Target, a DUF3316 domain-containing protein from Photobacterium: MNKLLVALTTLLISCSTFAFSWDSKQENINLTAGVSDSREGAYQLGRQFASNIEQSSPKKLKRTLGIYEYGLKTNSIQIDDSQIEVDEFSTAQGDVKYRAVVNVGYSYDIREANNR

Starting nanobody: QVQLVETGGGLVQAGGSLRLSCAASGRSIIGLAMAWFRQAPGTEREFVALIRVDGDTEYADSVKGRFVISRDNDKNMAYLQMNSLKSEDTAIYYCGADKLPVDLPLHSEEDYDYWGQGTQVTVSS

Predicted structure:
């Protein structure tokens, strides 16, 4: 239920005013954006992934970031920052590859539980 | 932005084969998961096959062993080889792409950000 200050007087259930409030949560997640044969290619994949994150709908972001909280205000999901890391690794065959990992900082609001 | 165009559809006899192609433009498909869906008249778009960024593939039960999805990142193409076609395979086939390919099932059309216009496949008895 959305937190709402309404013109409603204190008459409802609890004889208390509405008690709904929103908590803001801040989280981080590492997402693999892809693998490239070159370090610059991996940074490019990371930058494109970060851009795609910024341009995604809240519904897409909810799924991508794995946000499954009761009371989530889906339209409150926002991307706070992103940082691209490139990890070099070798396959067993000796091929050197570069993995782009994007650390995404994000925030969202939830309705407080009970007075939730 | 990526644009997807399907080709290779047509009329084919039951038991026959077709190869669908999905040409991408606007960006490389390397960072995208690619999929084929299909829609028969009066139905919802249904999952057919998926190929992930690392090359892993998944198939709907109804097409396993008959269809093969593949990708050619150098040519910016995805393909669906359809063998042993049946009348129930008649549908418009759509190529889809997911720009944020995290480890999710990706079997629903809402998991995909880009779609082609579709190509008709008709299997005659």
């Amino acid at each position: 239920m959305n937190k709402l200050l309404v013109a409603l007087t204190t008459l409802l259930i609890s004889c208390s005013t509405f008690a709904f409030s929103w908590d803001s949560k801040q989280e981080n997640i590492n997402l693999t954006a892809g693998v490239s044969d070159s370090r610059e290619g991996a940074y490019q994949l990371g930058r494109q992934f970060a851009s795609n994150i910024e341009q995604s709908s809240p519904k897409k972001l909810k799924r991508t970031l794995g946000i499954y909280e009761y009371g989530l205000k889906t339209n409150s999901i926002q991307i706070d920052d992103s940082q691209i890391e490139v990890d070099e690794f070798s396959t067993a065959q000796g091929d050197v590859k570069y993995r782009a990992v994007v650390n995404v900082g994000y925030s969202y609001d939830i309705r407080e539980a009970n007075n939730r | 932005q990526v644009q997807l165009v399907e080709t290779g559809g047509g009329l084919v006899q039951a038991g026959g084969s077709l190869r669908l192609s999905c040409a991408a433009s606007g960006r490389s498909i390397i960072g995208l998961a690619m999929a084929w869906f299909r829609q028969a008249p009066g139905t919802e778009r249904e999952f057919v096959a998926l190929i992930r960024v690392d090359g892993d593939t998944e198939y709907a039960d109804s097409v396993k062993g008959r269809f093969v999805i593949s990708r050619d990142n150098d040519k910016n193409m995805a393909y669906l080889q359809m063998n042993s076609l049946k009348s129930e395979d008649t549908a418009i086939y759509y190529c889809g792409a997911d720009k944020l390919p995290v480890d999710l099932p990706l079997h629903s059309e809402e998991d995909y950000d880009y779609w082609g216009q579709g190509t008709q496949v008709t299997v005659s008895s």

The site combines a target strand, I29 to S36, with helical residues between L45 and T64. The nanobody's CDR3 supplies most of the starting contacts: L100 lies against target F49, N52, I53, K60 and T64, while D98 and D113 form salt bridges with target K60, and D111 with target R63. In CDR1, R27 and I30 meet target Q48 and L45. Numbering is sequential along each chain, and all substitutions are in the nanobody. Every structure and binding effect here is a computed estimate that awaits experimental testing.

## Variant 1

L104R+E110Q scores above the starting design. Like the leucine, R104 rests against target R63, but it adds a hydrogen bond to that residue's backbone. Position 110 trades a salt bridge with target K59 for packing and a hydrogen bond with R63. These bonds may outweigh the repulsion between the arginines. This variant becomes the parent sequence, on which further substitutions are made.

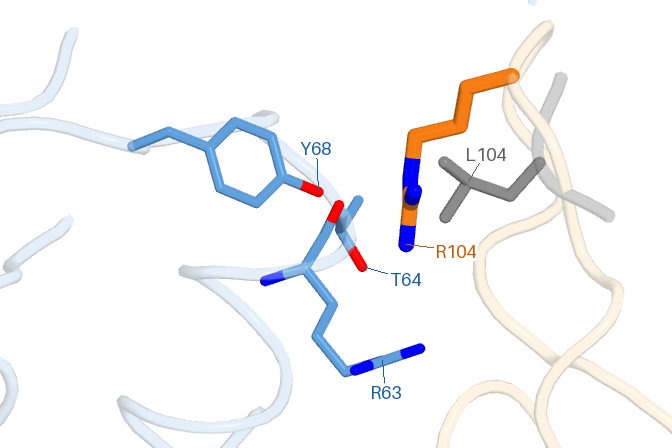
L104R near target R63, T64 and Y68, with the old side chain gray, the new one orange and target residues blue. The close-ups each come from a single predicted structure, whose polar contacts are dashed; the text counts only contacts that most of the models share.

## Variant 2

V102L+S108E+D111E is strongly disfavored by the calculation. L102 still meets target L31, F49 and T64, and E111 preserves the aspartate's bonds to target K60 and R63. However, position 108 loses its hydrogen bond to R63, and binder R104 loses its hold on R63 while approaching the positive K60. The larger side chains may displace the loop.

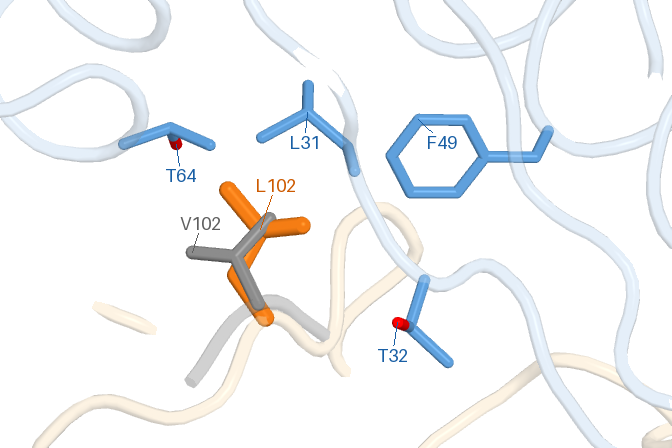
V102L beside target L31, T32, F49 and T64.

## Variant 3

S28T+L100M scores far below the parent sequence. S28 in CDR1 has no stable target contact, whereas L100 occupies the largely hydrophobic patch around target F49 and I53. Disturbing that packing could be costly, but the variant cannot be placed reliably on the target, leaving the cause open.

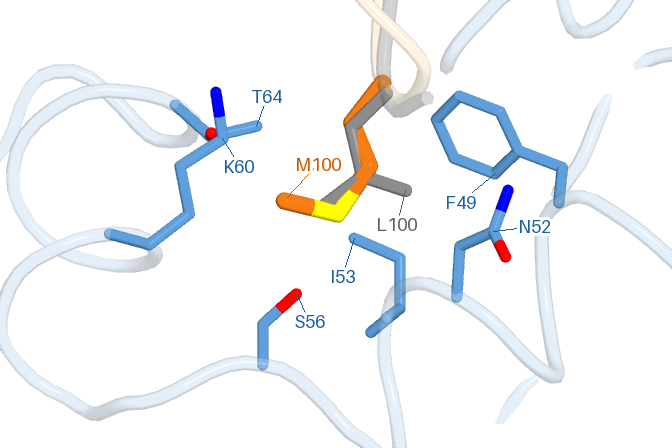
L100M among target F49, N52, I53, S56, K60 and T64.

## Variant 4

R104I+Q110E is expected to hurt. Isoleucine still lies against target R63, but the backbone hydrogen bond is gone. E110 only grazes R63, despite their opposite charges, and loses the glutamine's hydrogen bond. Losing these bonds plausibly costs more than removing the arginine repulsion gains.

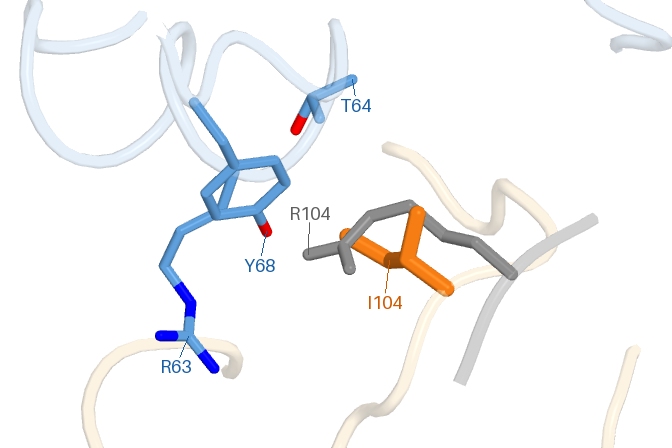
R104I beside target R63, T64 and Y68.

## Variant 5

I30R+L100M is predicted to be very harmful. A charged side chain replaces an isoleucine that only brushes target L45, and methionine again replaces the leucine against target F49 and I53. No dependable binding geometry emerges. The shared L100M casts suspicion on methionine in this parent sequence, though it is not tested alone.

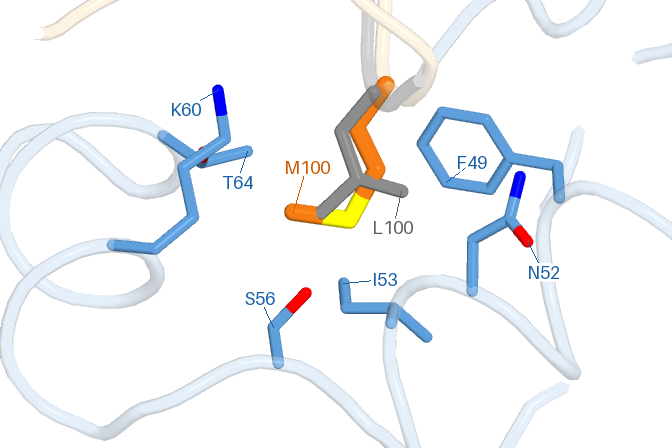
L100M with target F49, N52, I53, S56, K60 and T64.

## Variant 6

K99Q+L100M+V102G scores level with the parent sequence. Q99 retains the backbone hydrogen bond to target N52. M100 keeps the leucine's contacts, reaches target S56 and gains a backbone hydrogen bond with target T64. Glycine gives up most of the valine's packing, while binder V53 in CDR2 settles against target T32 and G34. Gains and losses appear to balance, and the parent sequence is retained.

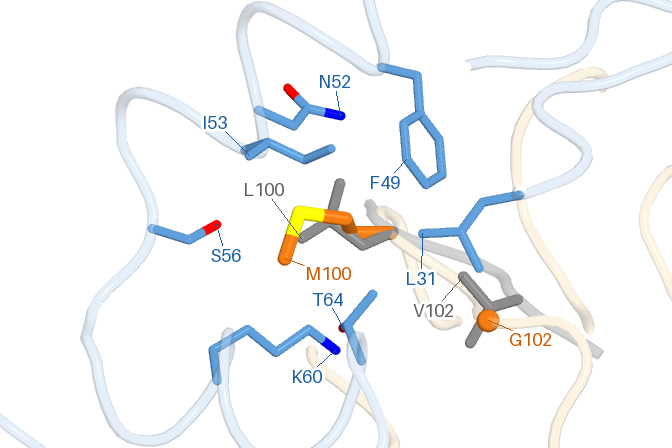
L100M and V102G near target L31, F49, I53, K60 and T64.

## Variant 7

I30R+K99Q+V102G is favored by the calculation and becomes the parent sequence. R30 packs against target L45, presumably through its long aliphatic stem, and Q99 touches target N52 without the former backbone hydrogen bond. G102 only skims target L31, but binder V53 again meets T32 and G34, suggesting that the shared K99Q+V102G lets CDR2 approach the strand. The gain comes despite framework D74 nearing the similarly charged target D37.

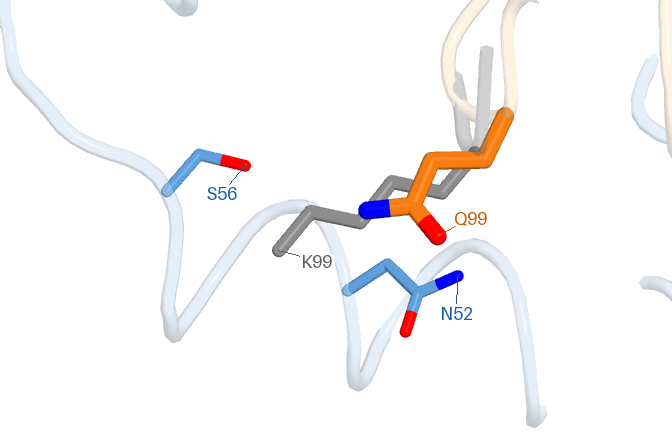
K99Q beside target N52 and S56.

## Variant 8

The calculation heavily disfavors R30Y+P101I. An aromatic ring replaces the flexible arginine against target L45, and CDR3 loses a proline that lightly touches target T32 and F49. The ring may fit poorly, or the loop may need proline's rigidity. Without a trustworthy model of the complex, these possibilities cannot be separated.

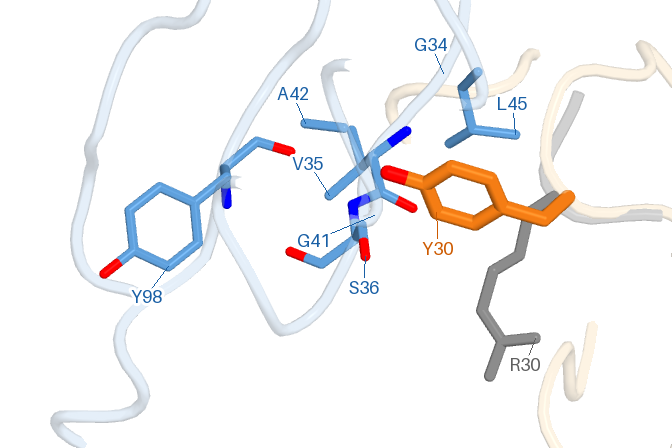
R30Y near target G34, V35, S36 and L45, with the variant laid onto the earlier design's pose.

## Variant 9

R104I+D113N is expected to hurt badly, and its placement on the target is uncertain. Isoleucine removes the side chain that bonds to the backbone of target R63, and neutral asparagine cannot maintain D113's salt bridge with target K60. Weakening both polar attachments together is a plausible cause.

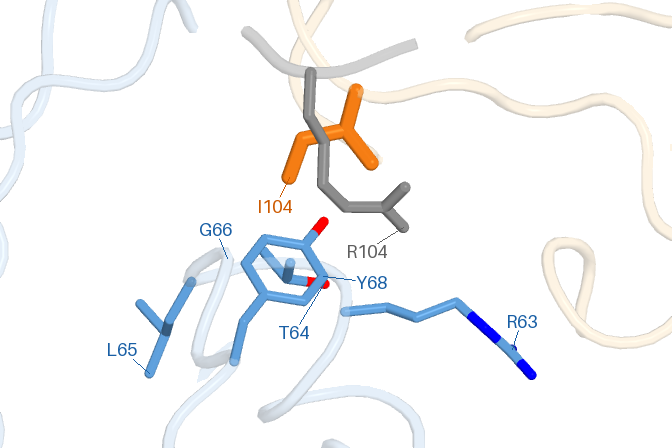
R104I near target R63, T64, G66 and Y68.

## Variant 10

L100F+G102K falls far below the parent sequence, with no reliable arrangement of the complex. Phenylalanine brings a rigid ring into the leucine's place by target F49 and I53, and lysine adds bulk and charge near the hydrophobic target L31. Either could crowd the interface.

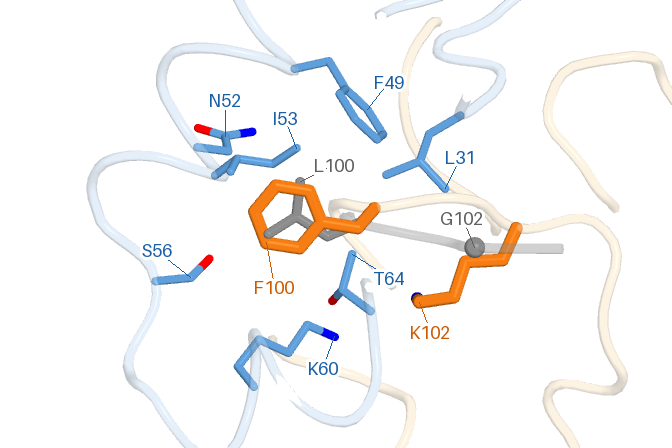
L100F and G102K near target L31, F49, I53, K60 and T64.

## Variant 11

V53I+D111E is predicted to be markedly harmful. The isoleucine keeps the valine's contacts with target T32 and G34, and E111 still bonds to target K60 and R63. Binder R104 loses its hydrogen bond to the R63 backbone, as in variant 2, which also carries D111E. The longer acid may shift the loop, but such modest contact changes do not explain the size of the decline.

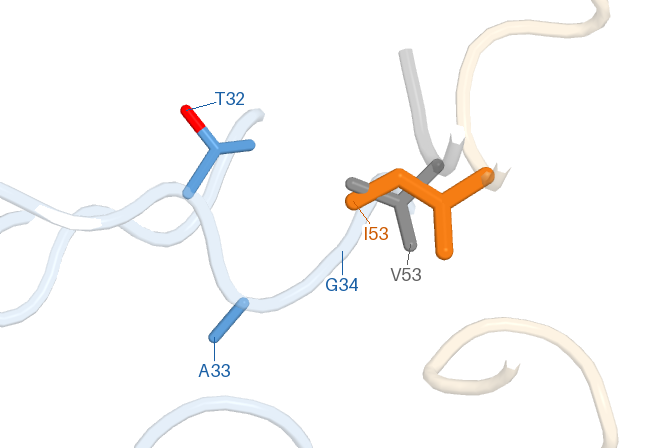
V53I against target T32, A33 and G34.

## Variant 12

R104F+Q110E scores below the parent sequence. F104 lies against target R63 and T64 but loses the backbone hydrogen bond, and position 110 goes from a faint contact with R63 to no stable contact. Binder P101 packs more closely on target F49, yet the added nonpolar contact apparently does not compensate.

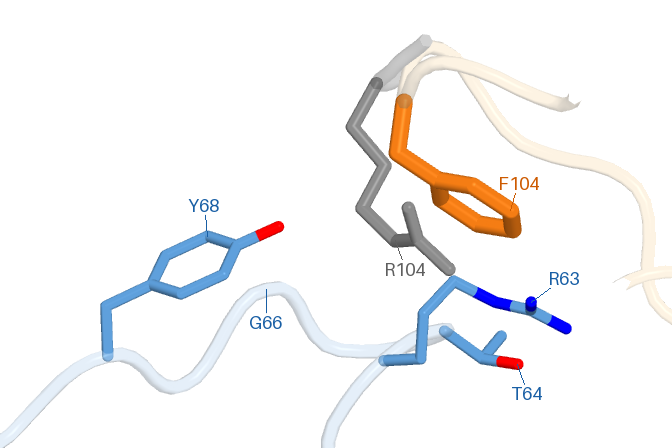
R104F beside target R63, T64, G66 and Y68.

## Variant 13

L100E+Q110W is strongly disfavored, and the complex cannot be modelled with confidence. Glutamate puts a charge where leucine meets target F49 and I53, which probably carries a high cost in lost hydration. Tryptophan adds bulk where glutamine just reaches target R63 and may also contribute.

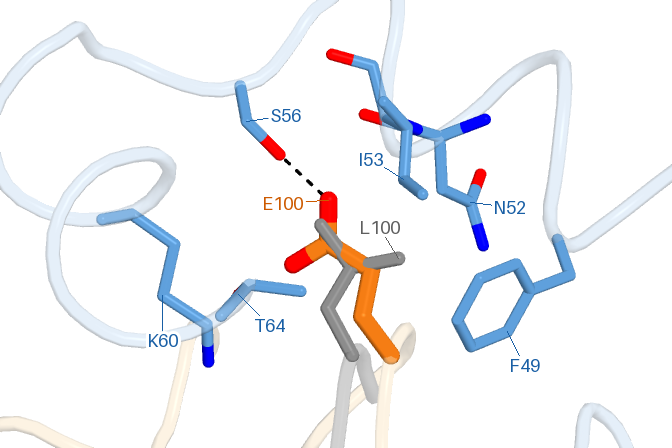
L100E among target F49, N52, I53, S56, K60 and T64.

## Variant 14

L100M+L106T is predicted to be helpful and is carried forward. M100 exchanges contact with target F49 for S56, keeping N52, I53, K60 and the backbone hydrogen bond with T64. Position 106 has no stable target contact before or after. Binder Q99 regains its backbone hydrogen bond to N52, while R104 leaves target R63, shedding both bond and repulsion. Methionine is tolerated here and in variant 6, both with Q99 and G102, so its fit may depend on the surrounding loop.

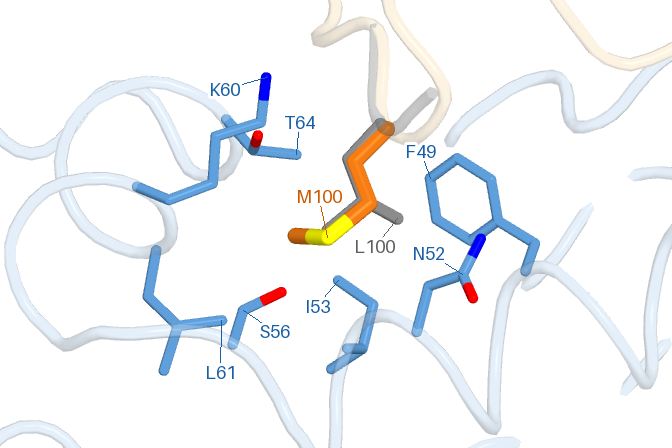
L100M among target F49, N52, I53, S56, K60, L61 and T64.

## Variant 15

R27Q+G31N is expected to do considerable harm. Glutamine shortens the side chain resting on target Q48, and asparagine adds one where glycine skims target A33 and L45. Crowding or a change in CDR1 shape is possible, but no convincing complex is obtained to show either.

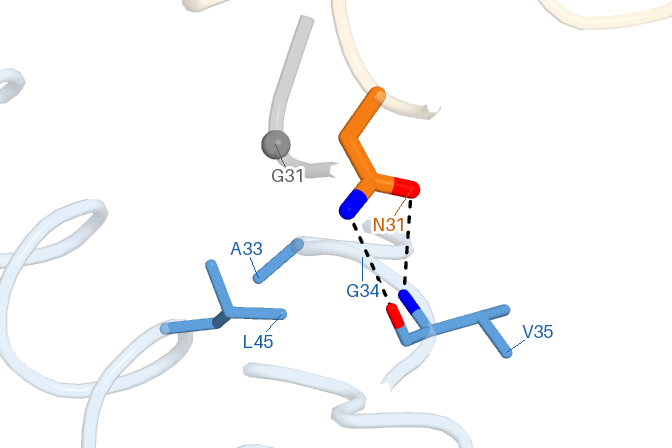
G31N near target A33, G34, V35 and L45.

## The resulting design

Variant 14 is the best design overall, scoring far above the start with a confidently predicted interface. It carries I30R+K99Q+L100M+V102G+L104R+L106T+E110Q.

Final nanobody: QVQLVETGGGLVQAGGSLRLSCAASGRSIRGLAMAWFRQAPGTEREFVALIRVDGDTEYADSVKGRFVISRDNDKNMAYLQMNSLKSEDTAIYYCGADQMPGDRPTHSEQDYDYWGQGTQVTVSS

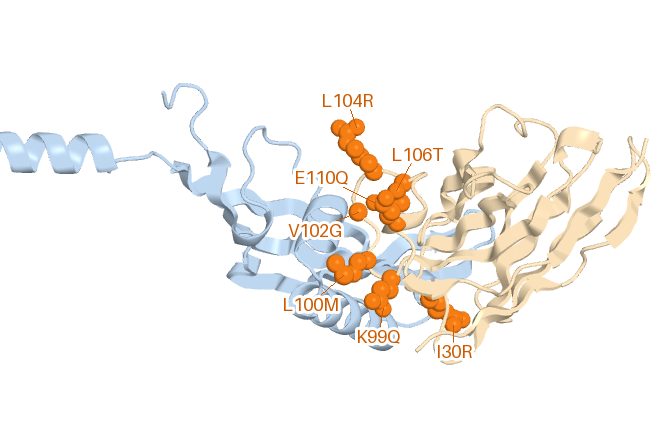
The final complex, with the target pale blue, the nanobody pale orange and side chains that differ from the start shown as orange spheres.

The predictions favor a flexible hydrophobic side chain at binder position 100, against target I53, K60 and T64: leucine, or methionine when accompanied by Q99 and G102. Around it, they favor aspartates at 98, 111 and 113 to pair with target K60 and R63, with glutamines at 99 and 110 meeting target N52 and R63. Binder R27 and R30 cover target Q48 and L45, and V53 lies on the strand at T32 and G34. Arginine at 104 fares better than the hydrophobic alternatives, although its contact with R63 is absent from the final model.

Because every variant combines substitutions, the warnings are inferences. The calculations argue against a ring or an acid at binder position 100, side chains larger than valine at 102, glutamate at 110 or 111, and loss of the charge at 113. They also suggest leaving R27, G31 and P101 in place and avoiding an aromatic residue at 30.